User: What surface of the target does this binder cover? The target is the toxin CcdB from Providencia: MQFIVYEYKRVSHYKMFIDVQSDIVDTPGRRMVIPLVESHNLSEIVNHLLFPIVKVNGNDYRVMTTELSSVSGSVMGEVIADISADADTIKNAINVLFWGI

The starting minibinder is: SEAKKIFKEFQKLAKKAMKLLRQGDDDSIPKARKILKEMAKLFKKMMQILEDLDDDAFPFAADDDGEDGDANLANTLAAKMYAQFQMAADLLQ

Model: The binder's second helix crosses the target's Val25–Met32 stretch, its long loop lies by target Tyr8, Tyr14 and Ser69, and its third helix runs from target Ser70 to the helix bearing Lys91 and Phe98. All structures and binding effects here are computed, not measured, and may be mistaken.

User: In the first round, does p.Glu51Asp/p.Ala83Asp/p.Gln86Lys/p.Met87Ala do anything to binding? In order, the old residues meet target Arg30, Phe98, Lys91/Ile94/Asn95 and Asn95/Trp99.

Model: Yes, it is predicted to weaken it, so the start remains the parent. Asp51 keeps the salt bridge, but Lys86 turns to target Ser22, and binder Asp90 loses target Lys91. Lysine may be unwelcome beside that positive charge.

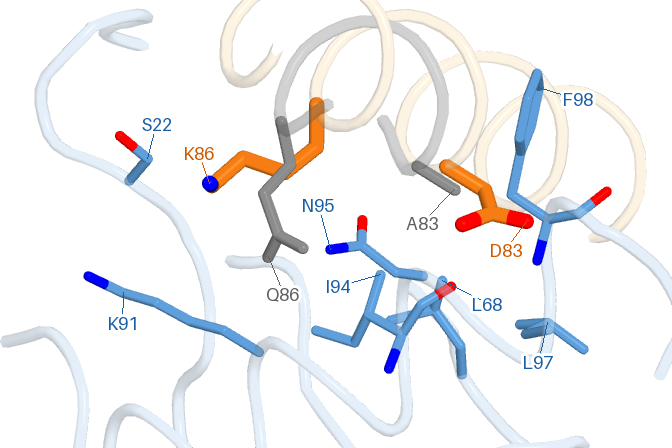
Swaps p.Ala83Asp/p.Gln86Lys near target Ser22, Lys91 and Phe98, with old side chains gray, new ones orange and target residues blue. Dashes in these pictures mark polar contacts in a single prediction; the text counts only contacts that most of the models share.

User: Should p.Met47Tyr/p.Phe85Tyr/p.Gln86Lys/p.Met87Ala be avoided? Besides those last two positions, it changes Met47, nestled among target Thr27, Arg30–Met32 and Ser70, and Phe85, against target Ile24 and Val25.

Model: Yes, predicted binding drops sharply. Tyr47 shifts toward target Pro28, Tyr85 keeps only Val25, and binder Glu51 loses its salt bridge. A rigid ring may fit poorly where methionine bends.

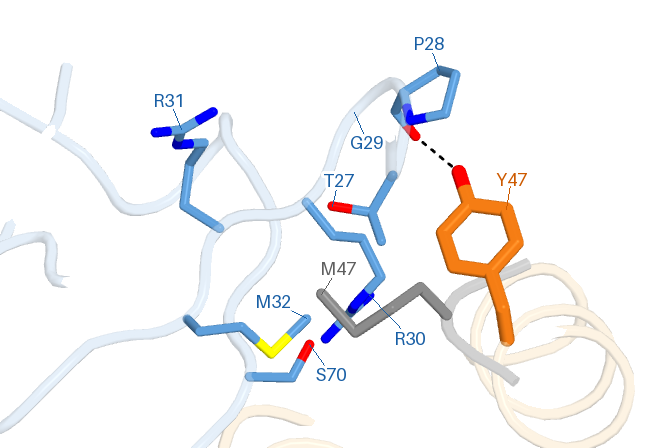
Swap p.Met47Tyr with target Thr27, Pro28, Arg30 and Met32.

User: Is binding lost with p.Ala40Val/p.Phe58Val/p.Pro59Thr/p.Ala79Tyr? These positions lie by target Val25, Tyr8/Val75, Ser69 and Leu68, respectively.

Model: Yes, modelled binding declines steeply. Val40 leans on target Val25 and Tyr79 reaches target Leu97, but Val58 and Thr59 only graze the surface. The looser loop may outweigh those gains.

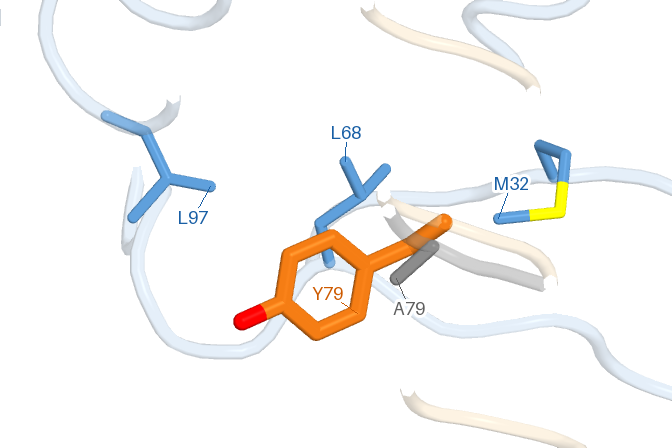
Swap p.Ala79Tyr with target Met32, Leu68 and Leu97.

User: Should p.Phe43Leu/p.Asn75Gly/p.Gln86Tyr/p.Asp90Lys go into affinity maturation? Phe43 covers target Val25, Thr27 and Met32, Asn75 hydrogen-bonds to target Ser69 and Ser70, and Gln86 and Asp90 hold target Lys91.

Model: No; it seems to undermine predicted binding badly. No reliable arrangement emerges, so new contacts are unknown. Glycine cannot supply side-chain hydrogen bonds, and Lys90 could repel the former salt-bridge partner.

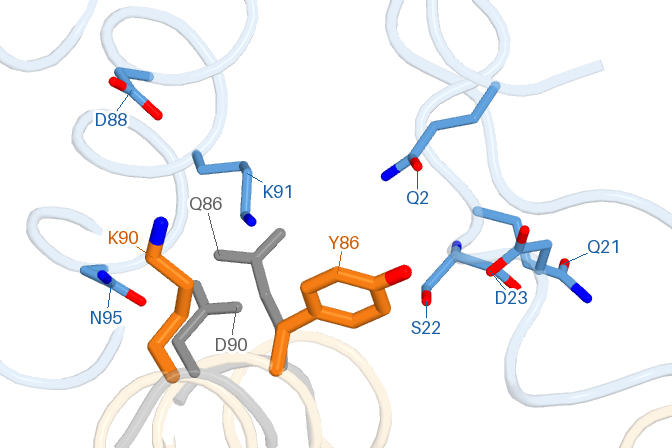
Swaps p.Gln86Tyr/p.Asp90Lys, overlaid on the parent's pose, near target Ser22, Lys91 and Asn95.

User: What's p.Ala40Asp/p.Phe58Ile/p.Pro59Ala/p.Phe85Ala likely to do? Ala40 brushes target Val25, Phe58 and Pro59 meet target Tyr8 and Ser69, and Phe85 covers target Ile24 and Val25.

Model: Likely diminish binding greatly, the prediction says. Ala59's backbone bonds to target Ser69, but the other new residues find no lasting partner. Removing both rings probably uncovers hydrophobic surface.

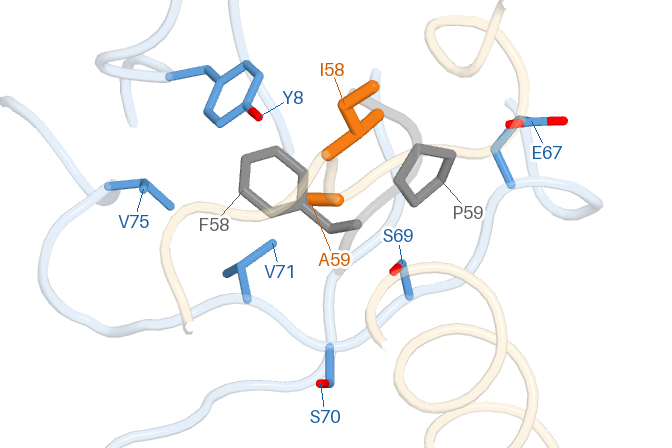
Swaps p.Phe58Ile/p.Pro59Ala near target Tyr8, Ser69 and Val75.

User: Is p.Met47Gly/p.Lys80Asn/p.Gln84Gly/p.Gln86Met favourable? Met47 sits by target Met32, Lys80 by target Phe98 and Gln86 by target Asn95, while Gln84 has no regular partner.

Model: No, it is predicted to be highly unfavourable, and the binder's placement becomes uncertain. Glycines may loosen both helices while emptying the space Met47 fills.

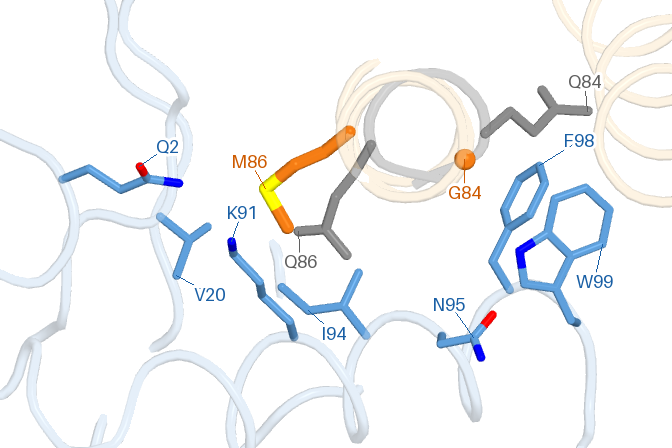
Swaps p.Gln84Gly/p.Gln86Met near target Lys91, Asn95 and Phe98.

User: Does p.Lys4Gln/p.Asp56Gly/p.Ala61Pro/p.Ala62Ser affect binding at all? Lys4 and Asp56 have no lasting contacts, Ala61 skims target Tyr8 and Val11, and Ala62 bonds backbone to backbone with that valine.

Model: Yes, it strengthens predicted binding, and this becomes the parent. Gly56's backbone bonds to target Arg10, Pro61 rests against target Glu67, and Ser62 hydrogen-bonds to target Tyr14 and Glu67. Binder Asp54 also gains a salt bridge to target Arg30. Glycine's freedom and proline's stiffness may together reshape the loop, though no swap is isolated.

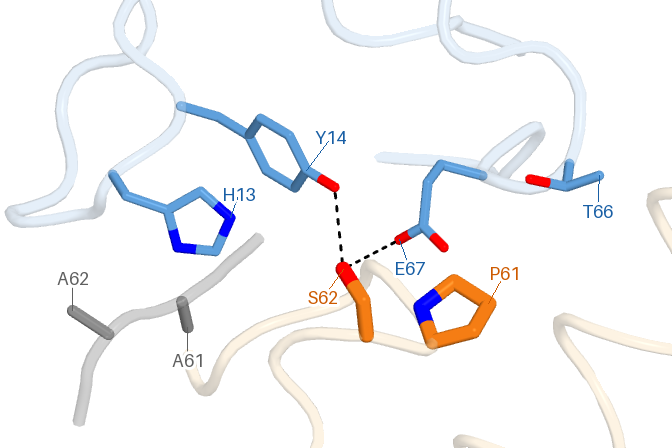
Swaps p.Ala61Pro/p.Ala62Ser near target Tyr14 and Glu67, with the old binder overlaid on the new pose.

User: Should p.Asp54Glu/p.Ala57Tyr/p.Phe60Tyr/p.Phe85Lys be avoided? Asp54 holds target Arg30, Ala57 grazes target Arg10, Phe60 sits among target Tyr8, Tyr14, Val33, Pro35 and Val71, and Phe85 covers target Ile24 and Val25.

Model: Yes, computed binding falls heavily. The binder shifts, and Glu54, Tyr57 and Lys85 find no stable partners. Tyr60 bonds to target Glu67's backbone but leaves Val33 and Val71. Losing both the salt bridge and hydrophobic cover plausibly hurts.

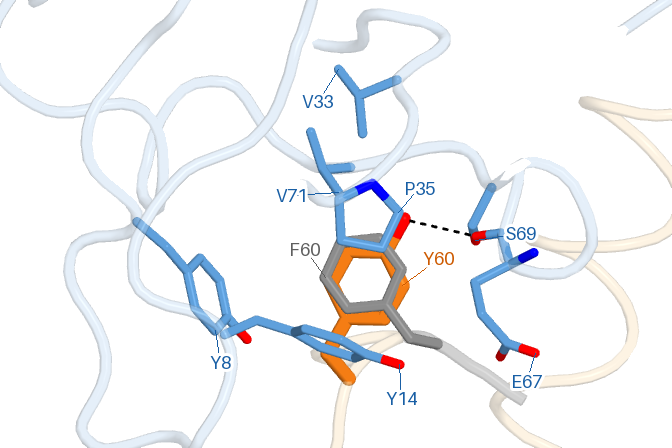
Swap p.Phe60Tyr with target Tyr8, Tyr14, Val33 and Glu67.

User: Is binding lost with p.Lys44Glu/p.Phe60Gly/p.Tyr82Asp/p.Gln86Phe? Lys44 touches target Thr27, Phe60 fills that pocket, Tyr82 bonds to the backbone of target Val20 and Ser22, and Gln86 bonds to target Lys91 and Asn95.

Model: Yes, predicted binding declines. The binder moves, Gly60 vacates the pocket, and Asp82 loses the Val20 bond. Phe86 spreads across target Gln2, Phe3 and Val20–Ser22, which may soften the loss.

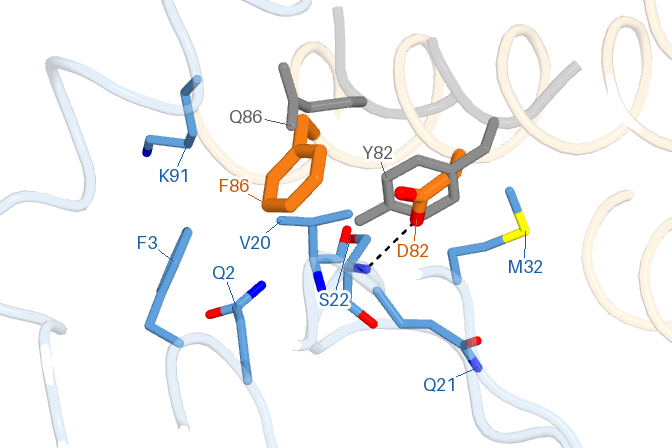
Swaps p.Tyr82Asp/p.Gln86Phe near target Phe3, Val20, Ser22 and Lys91.

User: Should p.Met47Phe/p.Leu50Arg/p.Glu51Val/p.Ala79Gly be carried forward? The first three surround target Arg30, and Ala79 touches target Leu68.

Model: No; it seems to undercut modelled binding severely, leaving no trustworthy complex. Trading a negative neighbour of that arginine for a positive one probably contributes.

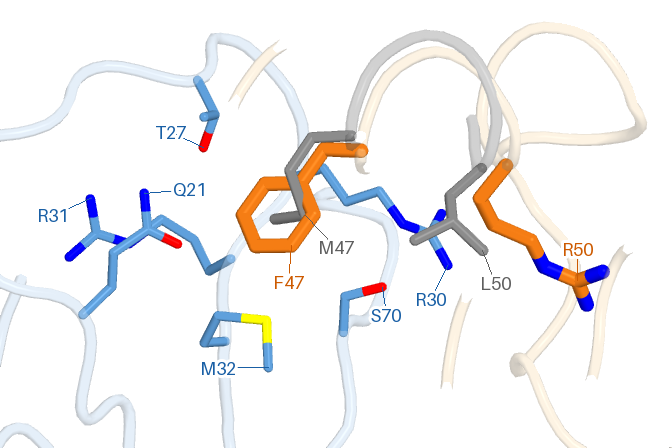
Swaps p.Met47Phe/p.Leu50Arg, overlaid on the parent's pose, near target Thr27, Arg30 and Met32.

User: What's p.Phe43Tyr/p.Leu50Asp/p.Glu51Thr/p.Ala79Asn likely to do? Phe43 covers target Val25 and Met32, Leu50 and Glu51 flank target Arg30, and Ala79 meets target Leu68.

Model: Likely diminish predicted binding a great deal, with the docking left unresolved. Polar groups enter nonpolar contacts, and Asp50 may be unable to replace Glu51's salt bridge.

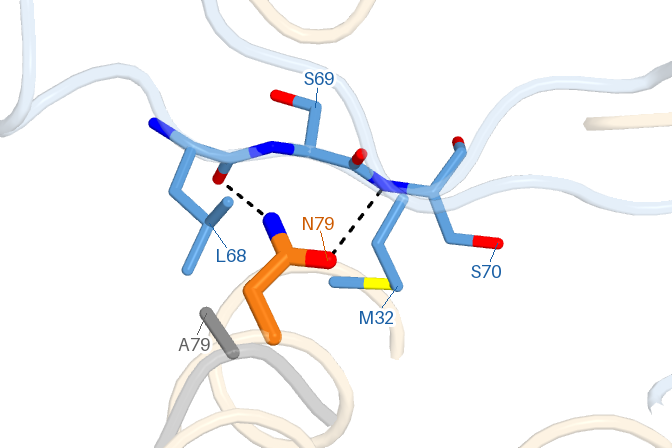
Swap p.Ala79Asn near target Met32, Leu68 and Ser70.

User: Is p.Phe43Asn/p.Pro59Leu/p.Gln86Met/p.Gln93Tyr a favourable change? Phe43 lies on target Val25, Pro59 skims target Tyr8 and Ser69, Gln86 bonds to target Lys91 and Asn95, and Gln93 is free.

Model: No, very unfavourable in the model, which cannot place the binder reliably. Asparagine likely covers the hydrophobic patch poorly, and methionine cannot reproduce glutamine's hydrogen bonds.

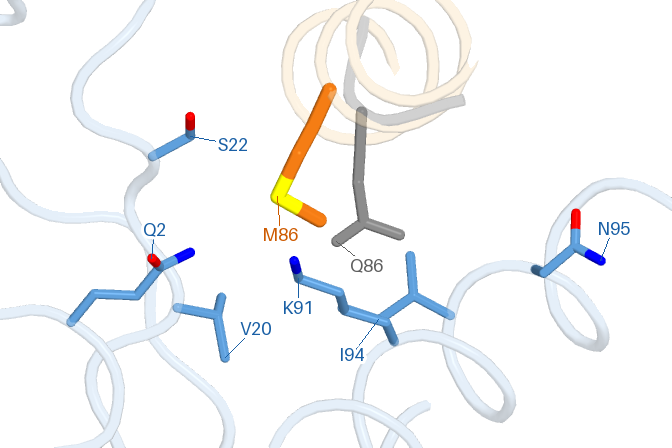
Swap p.Gln86Met near target Lys91, Ile94 and Asn95.

User: Does p.Asp54Ala/p.Tyr82Ile/p.Ala89Val/p.Asp90Val do anything to binding? The aspartates pair with target Arg30 and Lys91, Tyr82 bonds to target Val20 and Ser22, and Ala89 brushes target Ile24.

Model: Yes, it weakens predicted binding drastically, and no dependable pose remains. These nonpolar side chains cannot make the salt bridges or hydrogen bonds, a likely cause.

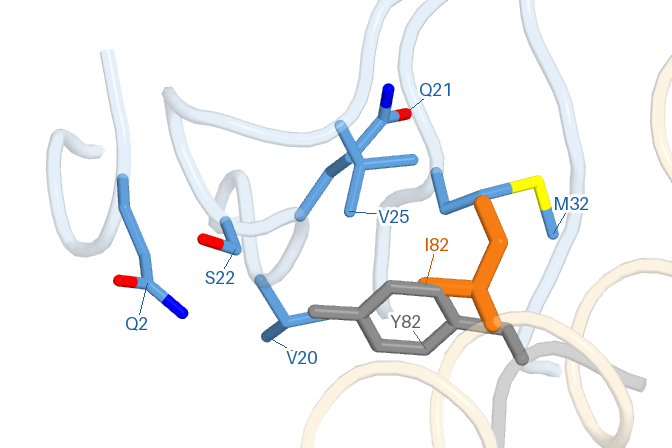
Swap p.Tyr82Ile near target Val20, Ser22 and Met32.

User: Should p.Pro59Arg/p.Asn75Asp/p.Ala89Glu/p.Gln93Val be avoided? Pro59 and Ala89 lightly touch target Tyr8 and Ile24, Asn75 bonds to target Ser69 and Ser70, and Gln93 has no partner.

Model: Not necessarily; it's predicted to be about neutral, and the parent stays. Asp75, shaped like asparagine, retains the Ser70 bonds. Glu89 bonds to target Ser22, while Arg59 approaches the like-charged target Arg10, so gains and costs may cancel.

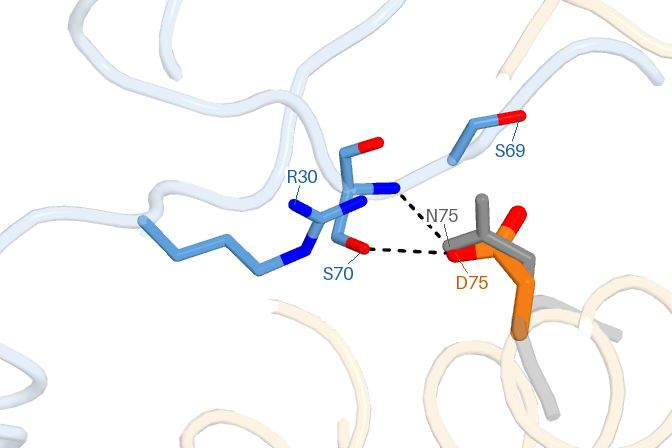
Swap p.Asn75Asp with target Arg30, Ser69 and Ser70.

User: Is binding lost with p.Met47Trp/p.Leu50Glu/p.Gln86Tyr/p.Met87Thr? The first pair lies against target Arg30, and the second against target Asn95.

Model: Yes, computed binding declines markedly, without a credible bound arrangement. Tryptophan may be too bulky for Met47's niche, though both helices change at once.

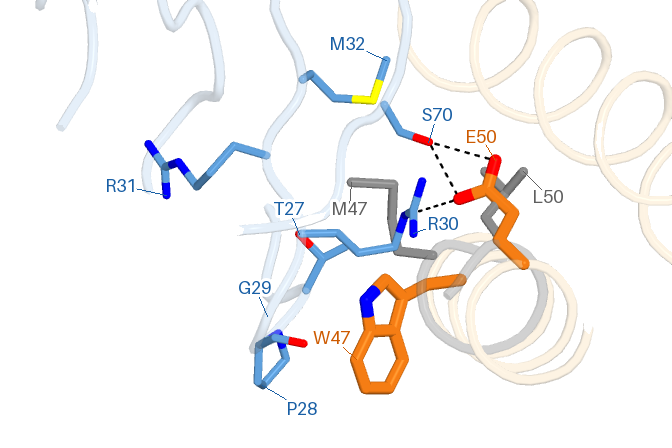
Swaps p.Met47Trp/p.Leu50Glu near target Thr27, Arg30 and Met32.

User: Should p.Phe58Arg/p.Asn75Tyr/p.Tyr82Gln/p.Ala83Ile go into affinity maturation? Phe58 now only brushes target Tyr8, while the others meet target Ser69/Ser70, Val20–Ser22 and Phe98.

Model: No; it seems to damage predicted binding greatly, and the contacts cannot be read with confidence. Tyr75 and Ile83 may crowd close-fitting spots, while Gln82 lacks tyrosine's reach and flat face.

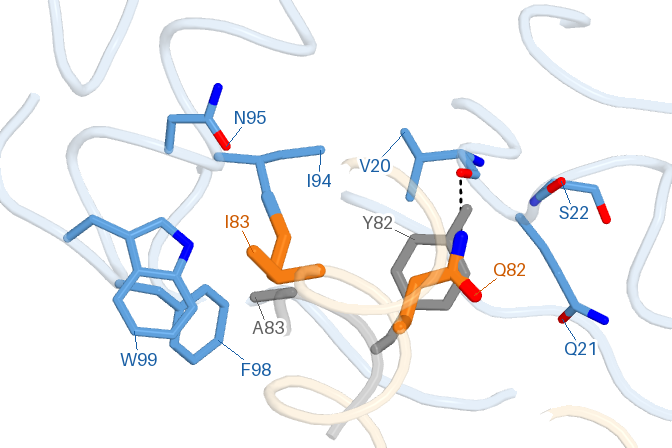
Swaps p.Tyr82Gln/p.Ala83Ile near target Val20, Ser22 and Phe98.

User: What's p.Asp63Glu/p.Ala71Phe/p.Lys80Ser/p.Met87Tyr likely to do? Asp63 bonds to target Ser12 and His13, Ala71 has no partner, Lys80 grazes target Phe98, and Met87 touches target Asn95 and Trp99.

Model: Likely enhance binding, by prediction, making this the new parent. Glu63 bonds to target Tyr8 and Ser12 and lies against Tyr14, and Tyr87 rests on target Trp99. Phe71 and Ser80 make little contact. Glutamate's longer reach and the aromatic pairing may both help.

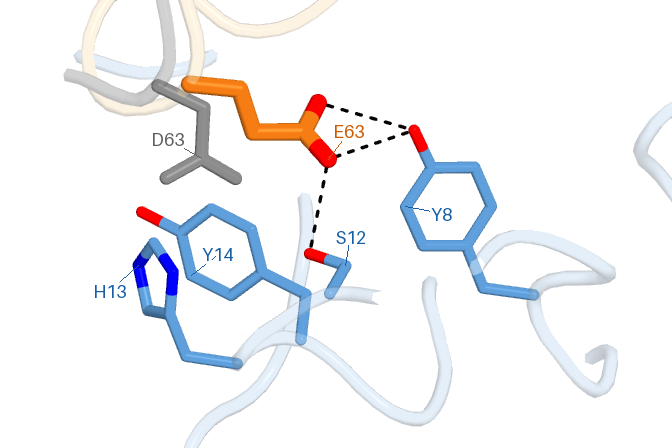
Swap p.Asp63Glu with target Tyr8, Ser12, His13 and Tyr14.

User: Is p.Leu50Val/p.Glu63Phe/p.Gln84Val/p.Asp90Glu favourable? Leu50 touches target Arg30, Glu63 bonds to target Tyr8 and Ser12, Gln84 is free, and Asp90 pairs with target Lys91.

Model: No, it is predicted to be unfavourable, so the parent stands. Val50 keeps its contact, but Phe63 lies against target His13 and Tyr14 without hydrogen bonds, and Glu90 trades the salt bridge for a bond to target Asn95. Those polar losses probably matter.

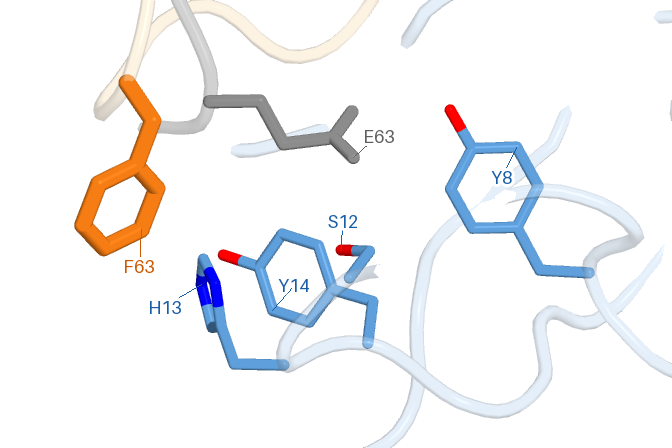
Swap p.Glu63Phe with target Tyr8, Ser12, His13 and Tyr14.

User: Which design is best overall?

Model: The current parent, which carries p.Lys4Gln/p.Asp56Gly/p.Ala61Pro/p.Ala62Ser and p.Asp63Glu/p.Ala71Phe/p.Lys80Ser/p.Met87Tyr. It is predicted to bind far better than the start, with a confidently modelled interface. Its sequence is: SEAQKIFKEFQKLAKKAMKLLRQGDDDSIPKARKILKEMAKLFKKMMQILEDLDDGAFPFPSEDDGEDGDFNLANTLAASMYAQFQYAADLLQ

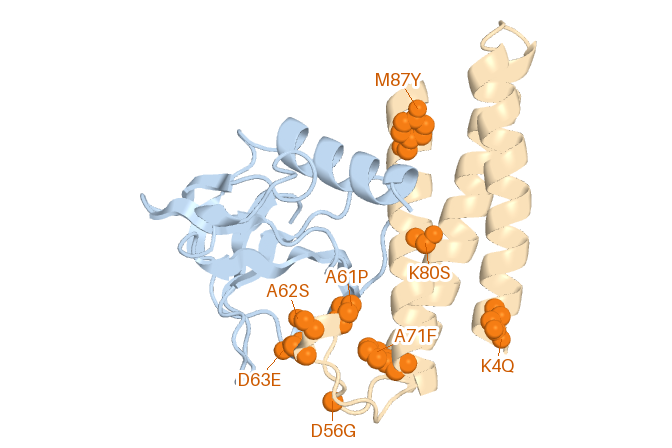
The final complex, with the target pale blue, the binder pale orange and side chains that differ from the start as orange spheres.

User: So what does this target want from a binder?

Model: The swaps come in groups, so each position's role is inferred. The predictions favour hydrophobic cover from binder Phe43, Met47 and Phe85 over target Ile24, Val25 and Met32, with Phe60 in the pocket by target Tyr8 and Val33. They favour acids facing the target's positive charges: Glu51 and Asp54 at Arg30, and Asp90 at Lys91.

Along the binder's third helix, they favour asparagine or aspartate at 75 for target Ser70, small alanines at 79 and 83, hydrogen bonds from Tyr82 and Gln86, and Tyr87 against target Trp99. In the loop, they favour Gly56, Pro61, Ser62 and Glu63, which engage target Arg10, Glu67, Tyr14 and Tyr8.

They argue against rings or glycine at binder position 47, replacing Phe43 or Phe85, adding positive charge beside target Arg30 or Lys91, and exchanging hydrogen-bonding side chains for purely hydrophobic ones.